Side-chain replacements in a nanobody modelled against a bacterial protein

The surface covered by the starting nanobody lay along a helix near the C-terminus of the target, a bacterial pyridoxamine 5'-phosphate oxidase N-terminal domain-containing protein. Charged side chains dominated one end of this surface, and small or hydrophobic ones the other. All structures were computed, and the effect of each sequence change was inferred from the modelled interface rather than measured.

Target sequence: MDDELPHWTHGTVCILATGGEGPHAIPVSTAVRTSETRIVLALGARRGSLRRLREDPRVALTVLAAGDVAFTAHGTAQVVADPLPGLDGVVGVEINVERVSSHKRPTFSIADGVAWGWADDEARERDAAVRSALLTL

Starting nanobody: QVQLVESGGGLVQPGGRLRLSCAASGFTSSIYASQWYRQSPGTERELVAAITSSGRYSDYGDSVKGRFTISRDNAKTTVYLEMNSLKPEDTATYYCSALTEKGQYWGRGTQVTVSS

This is the structural model for those sequences.
Amino acid sequence: MDDELPHWTHGTVCILATGGEGPHAIPVSTAVRTSETRIVLALGARRGSLRRLREDPRVALTVLAAGDVAFTAHGTAQVVADPLPGLDGVVGVEINVERVSSHKRPTFSIADGVAWGWADDEARERDAAVRSALLTL
Amino acid sequence: QVQLVESGGGLVQPGGRLRLSCAASGFTSSIYASQWYRQSPGTERELVAAITSSGRYSDYGDSVKGRFTISRDNAKTTVYLEMNSLKPEDTATYYCSALTEKGQYWGRGTQVTVSS
Repeated sequence: MDDELPHWTHGTVCILATGGEGPHAIPVSTAVRTSETRIVLALGARRGSLRRLREDPRVALTVLAAGDVAFTAHGTAQVVADPLPGLDGVVGVEINVERVSSHKRPTFSIADGVAWGWADDEARERDAAVRSALLTL
Repeated sequence: QVQLVESGGGLVQPGGRLRLSCAASGFTSSIYASQWYRQSPGTERELVAAITSSGRYSDYGDSVKGRFTISRDNAKTTVYLEMNSLKPEDTATYYCSALTEKGQYWGRGTQVTVSS
């Protein structure tokens, strides 16, 4: 029995791992849990991770966040919107979660994830638009 | 202090129309996006509609697209949800939400009931 997919808050920095030509990992802040087995996220159309997951759909998403959230979701990724509605140059990706590996241990807890912020209101508006588009998939 | 207040909910027959309003007050940070969510008992909240403060971006859930319209006033202190062709499936508590650099804020909700 695999662990249930945990919840996390919007803007949590997650690490997306892709394979293809070898190990590749990038931080992403757009990952949204839409069900126990489904995560959606946005990638720029020119990101190397997008090319990689089209070649080899096996991916992993690692989340470390406040509230002792520590896990990796493993699954297969596919493009489900190219582009996201109203957002040129941004692609919507779905991960079908096949396995969740908990990293929680009794000897430590995760107090916080990565603190960060957008530079200005235009960037915040664009982020809000990306999130809204993802929530409609 | 910070407050989002929804109004305009009520009981309406299938095929009817309602207009929800969300008034914002007490915000010290700029609101850069506003949203409507809804929730029925035993379900998770779902996004109904969203609009950025500039008006450049708006989105709708698939089940309401073409029937609902989100808008905001010129002063950007009130957000509206115009709901047309209402169905029993639209019955839910509707929540207004505002996004700021300090976080996401929620109203208390307004009930919409679509029933014969």

Residues were numbered sequentially along each chain, without an antibody numbering scheme. Initially, binder T52, S53 and S54 in CDR2 gathered around target E125, while binder E101 in CDR3 formed a salt bridge with target R124. Each mutant was made from the current lead, at first the starting nanobody, and compared with it.

The first mutant, L99V, shortened a CDR3 leucine that only grazed target A128. It was predicted to bind far worse. No reliable binding arrangement emerged, and so light a contact did not explain the loss, although a β-branched valine might have altered the loop.

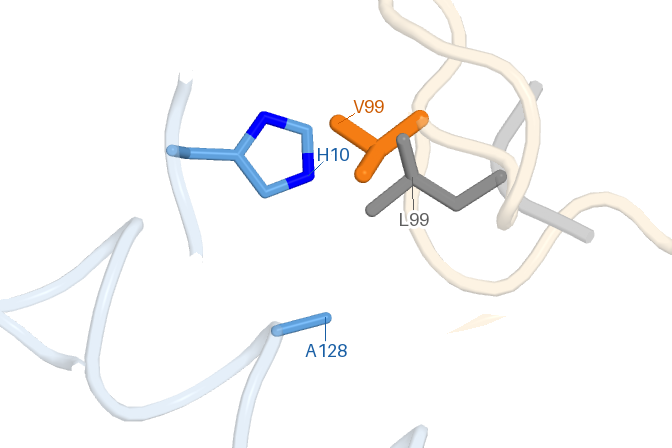
L99V near target H10 and A128, with the old side chain in gray, the new one in orange and target residues in blue. Each close-up shows one of several predicted models, with close polar atoms joined by dashes; the text follows the consensus of the predictions, so the two can differ.

Y32E replaced a CDR1 tyrosine that lay against target R124, E125 and A128. This mutant came out far behind in the prediction and could not be placed with confidence. Glutamate probably sacrificed the ring's broad contact while bringing negative charge close to target E125.

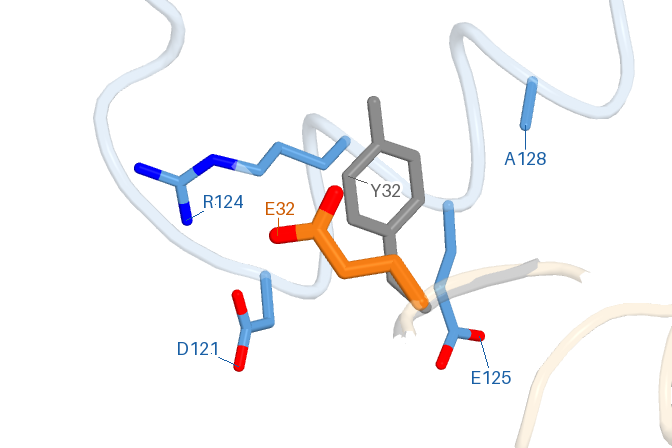
Y32E laid onto the earlier pose, with target D121, R124, E125 and A128.

In CDR2, D59Y exchanged an aspartate in faint contact with target S132, A133 and T136. The mutant ranked about the same. The tyrosine met target P85, A129, S132 and A133 and hydrogen-bonded to the P85 backbone, so added contact alone did not secure a predicted gain.

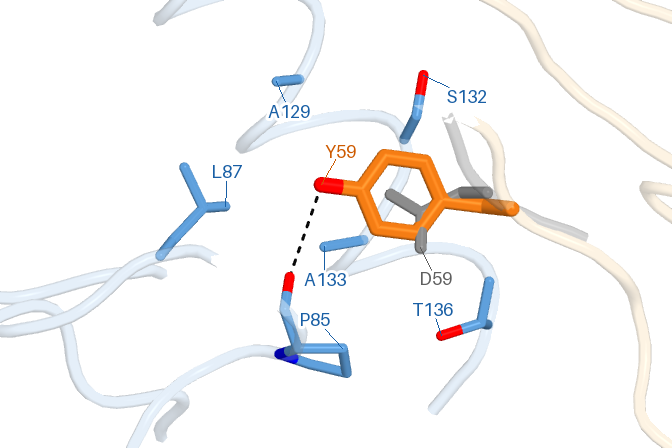
D59Y with target P85, A129, S132, A133 and T136.

S30Y and A50L were introduced together. In CDR1, S30 had no consistent target contact, while A50 in CDR2 brushed target S132. The pair was computed to be highly unfavorable, leaving the complex poorly defined. Leucine may have crowded the helix, but neither replacement was tested alone.

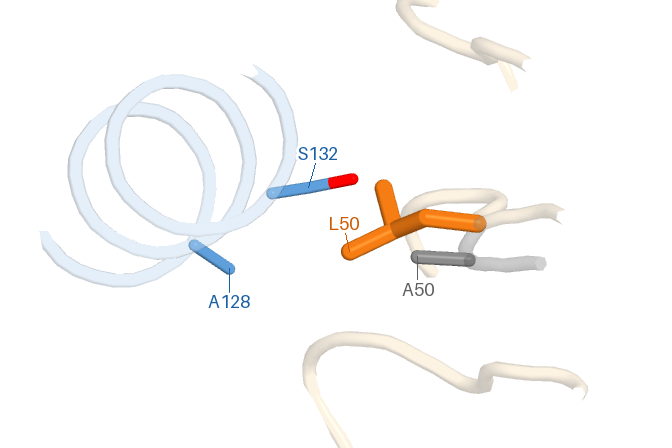
A50L beside target A128 and S132.

Another mutant combined R56K and D59R in CDR2, where R56 had lightly touched target E122, and D59 target S132, A133 and T136. It was predicted to bind better and became the current lead. K56 formed a salt bridge with target E122, and R59 rested against target P85 and hydrogen-bonded to target T136. The pose also shifted. Binder Y32 left target R124 and E125 to lie against R131 and hydrogen-bond to H10, binder L47 parted from target S132, and binder Q35 gained a hydrogen bond to the S132 backbone. Added positive charge may have suited the acidic surface, but the benefit could not be assigned to either replacement.

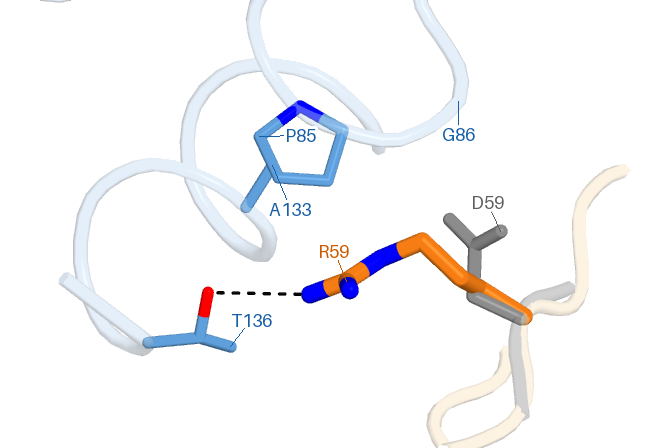
D59R with target P85, G86, A133 and T136, the old binder laid onto the new pose.

T52Q lengthened a CDR2 threonine that hydrogen-bonded to target E125 and nestled against target A128 and A129. By the model, this mutant was much less likely to bind, and its position on the target was uncertain. The close approach to the alanines probably left room for only a short side chain.

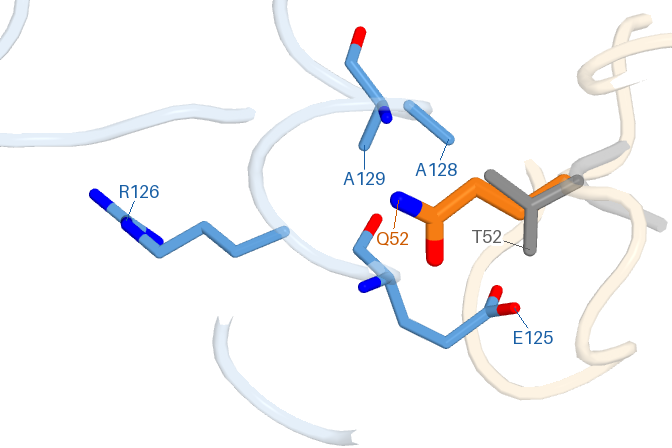
T52Q laid onto the earlier pose, with target E125, R126, A128 and A129.

S53Y put a ring in place of the neighbouring serine, which now only skimmed target E125. The mutant ranked better and took over as the current lead. The tyrosine itself made little contact, but the backbone of binder S54 gained a hydrogen bond to target E125, suggesting an indirect effect on the loop.

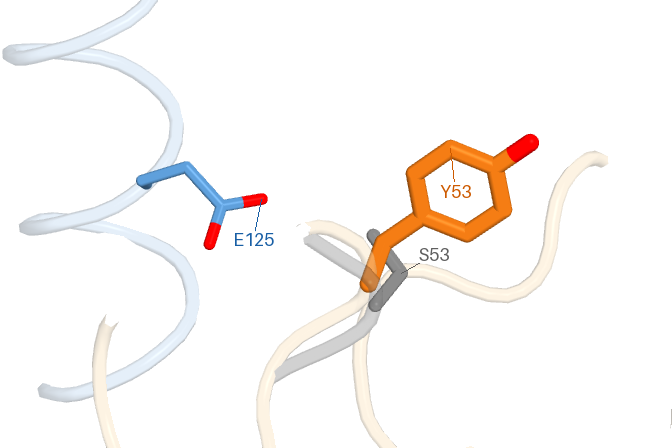
S53Y beside target E125.

S54L replaced a serine that hydrogen-bonded to target E125 through both side chain and backbone. It came out ahead in the prediction and was carried forward. Leucine kept the backbone bond and lay against target D121 and E125. The backbones of binder Y53, G55 and K56 now also bonded to E125, although K56 lost its salt bridge with target E122. The loop appeared to cradle the carboxylate with its main chain, which may have made the serine hydroxyl dispensable.

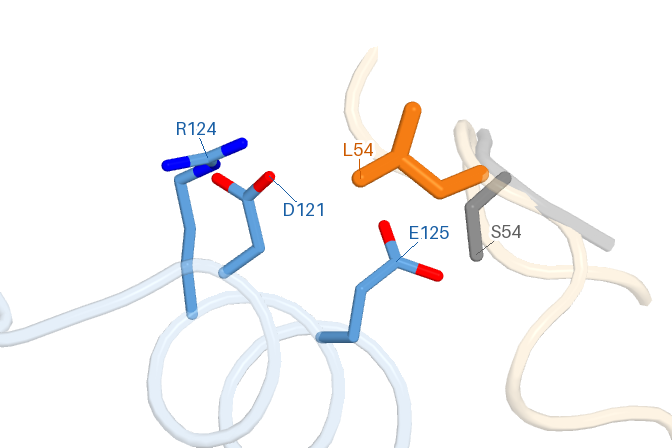
S54L with target D121, R124 and E125.

A33V enlarged a CDR1 alanine in marginal contact with target A128 and S132. The mutant was predicted to bind worse. Valine pressed against both residues and binder L99 reached target R131, but binder Q35 lost its bond to the target S132 backbone. The extra bulk probably disturbed the seating of the helix.

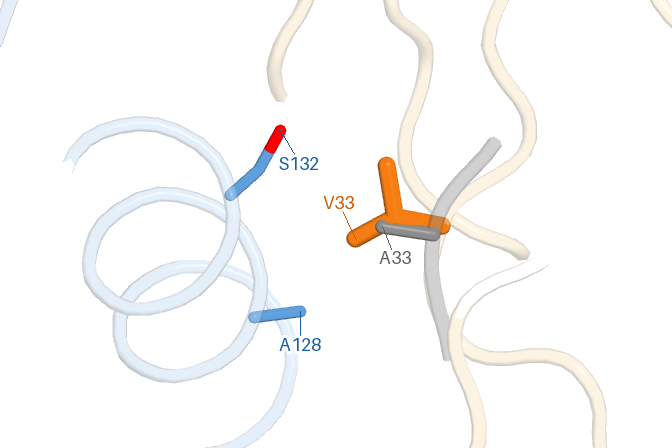
A33V with target A128 and S132.

G55E added a side chain to a CDR2 glycine whose backbone bonded to target E125. The prediction was essentially unchanged, and the current lead was retained. The bond persisted, as might be expected of a main-chain interaction.

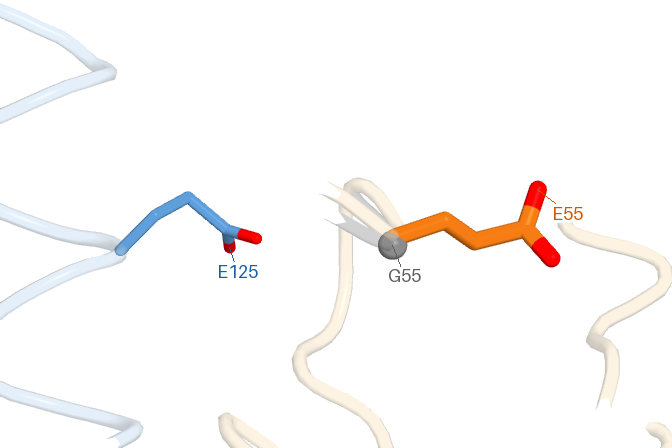
G55E beside target E125.

R59H replaced the arginine that touched target P85 and hydrogen-bonded to target T136. This mutant came out level with the current lead and was not adopted. Histidine kept only the P85 contact, while binder T52 and Y57 gained packing against target E125 and E122, respectively. The T136 bond seemed dispensable.

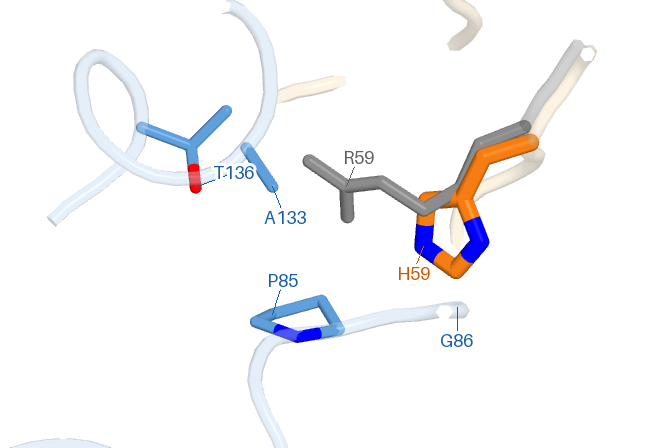
R59H with target P85, G86, A133 and T136.

K56G was paired with E101R. K56 had lain along target E122 and E125, bonding to the latter through its backbone, and E101 had shared a backbone-to-backbone hydrogen bond with target H10. The mutant ranked far worse and yielded no dependable complex. Glycine may have loosened CDR2, or arginine may have been repelled by the target's arginines, but the effects were inseparable.

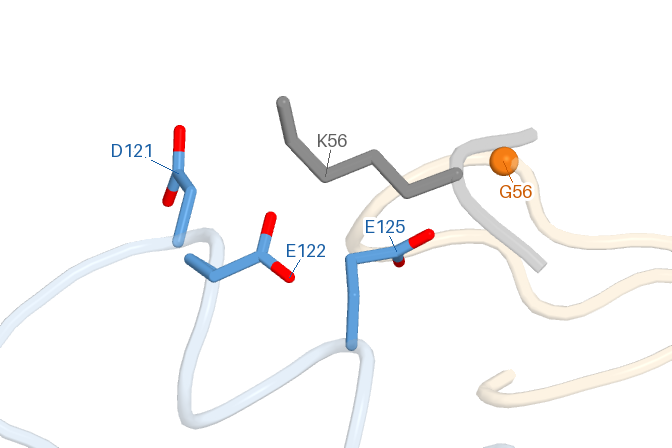
K56G laid onto the earlier pose, with target D121, E122 and E125.

Y53K exchanged the tyrosine whose backbone bonded to target E125. The replacement was computed to be neutral and was set aside. Lysine preserved the bond, so a ring was apparently unnecessary, though the contacts did not show why both residues should suit this position better than serine.

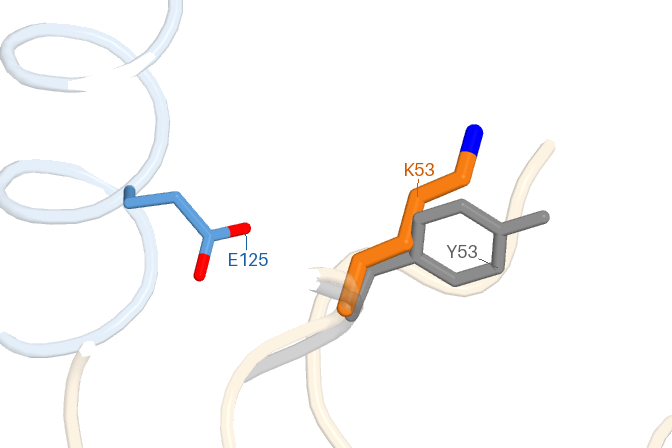
Y53K beside target E125.

R59Q substituted glutamine for the arginine that contacted target P85 and T136. Predicted binding hardly changed, and arginine was kept. Like histidine, glutamine retained P85 without bonding to T136, suggesting that positive charge was not required here.

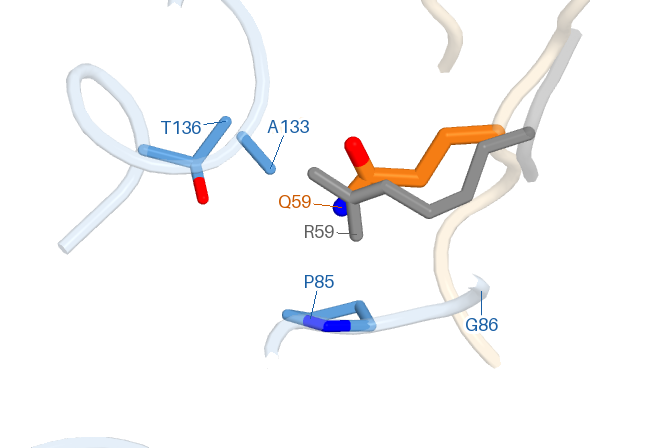
R59Q with target P85, G86, A133 and T136.

A50Y introduced a ring where alanine had just reached target S132. By the model, the mutant was less likely to bind. Tyrosine met target A129 and S132, and binder L99 touched target R131, but binder Q35 lost its bonds to S132 and binder R59 its bond to target T136. The ring probably acted as a wedge, consistent with the crowding suspected for leucine.

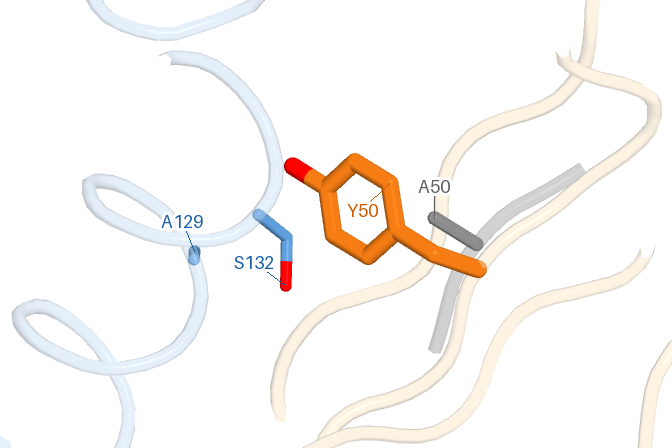
A50Y with target A129 and S132.

L99F enlarged the CDR3 leucine, which by now sat against target S132 and L135. It was computed to be unfavorable. Phenylalanine kept those contacts, but the bond from binder Q35 to the target S132 backbone disappeared. Since valine had also fared poorly, the position seemed to need leucine's particular shape.

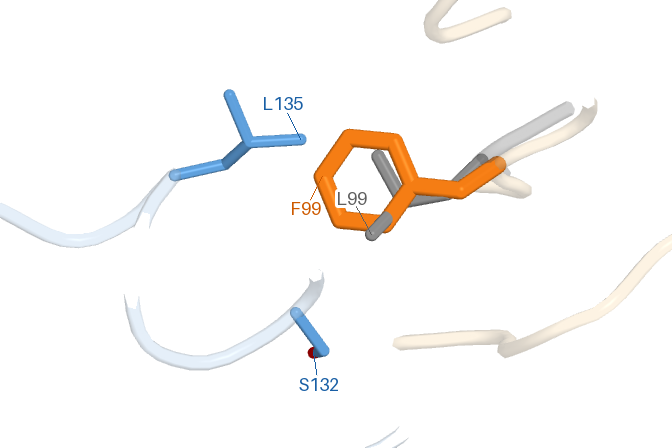
L99F with target S132 and L135.

Q104W replaced a CDR3 glutamine on the fringe of target L135. The mutant came out behind in the prediction. Tryptophan lay against target H10 and L135, while binder Y32 and T100 lost their bonds to H10, and binder Q35 its bond to the target S132 backbone. The large ring apparently gained contact at the expense of these polar interactions.

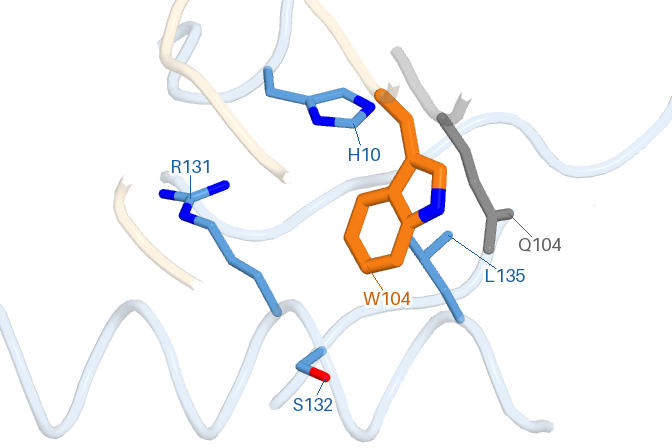
Q104W with target H10, R131, S132 and L135.

Y32M and T52Y were made together. Y32 had bonded to target H10 and covered target A128 and R131, while T52 had bonded to target E125 beside A128 and A129. The mutant was predicted to bind far worse, with no convincing placement. Losing the tyrosine or crowding position 52 could each have been responsible, as the earlier single replacements suggested.

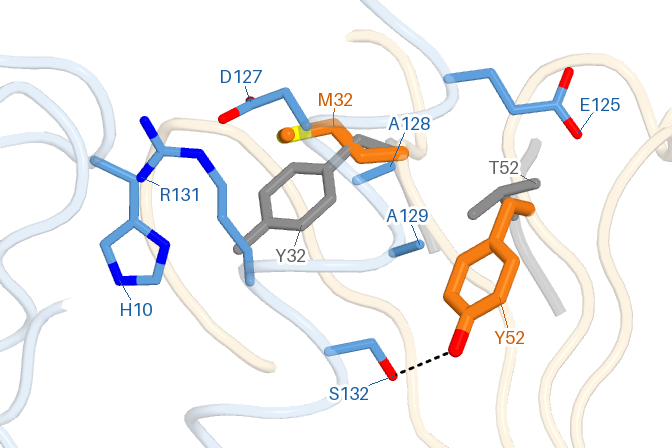
T52Y and Y32M with target H10, E125, A128, A129, R131 and S132.

The best design overall carried S53Y, S54L, R56K and D59R. It ranked far better than the starting nanobody, and its interface was predicted with confidence.

Final nanobody: QVQLVESGGGLVQPGGRLRLSCAASGFTSSIYASQWYRQSPGTERELVAAITYLGKYSRYGDSVKGRFTISRDNAKTTVYLEMNSLKPEDTATYYCSALTEKGQYWGRGTQVTVSS

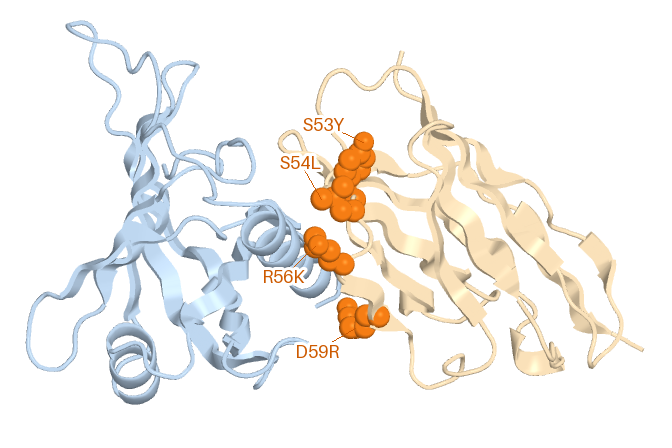
The whole final complex, with the target in pale blue, the binder in pale orange and side chains that differ from the start as orange spheres.

Overall, the predictions favored a binder whose CDR2 backbone, from positions 53 to 56, surrounded target E125, with a short threonine at 52 and a hydrophobic leucine at 54. Binder K56 and Y57 covered the adjoining surface around target E122, although neither was tested alone. Tyrosine or lysine served at 53, glycine or glutamate at 55, and arginine, histidine or glutamine at 59. Further along the helix, the predictions favored tyrosine at 32 against target A128, R131 and the H10 loop, leucine at 99 against target S132 and L135, and small alanines at 33 and 50. They disfavored glutamate at 32, a shorter or larger residue at 99, and added bulk at 33, 50, 52 or 104, particularly where it cost the hydrogen bond between binder Q35 and the target S132 backbone.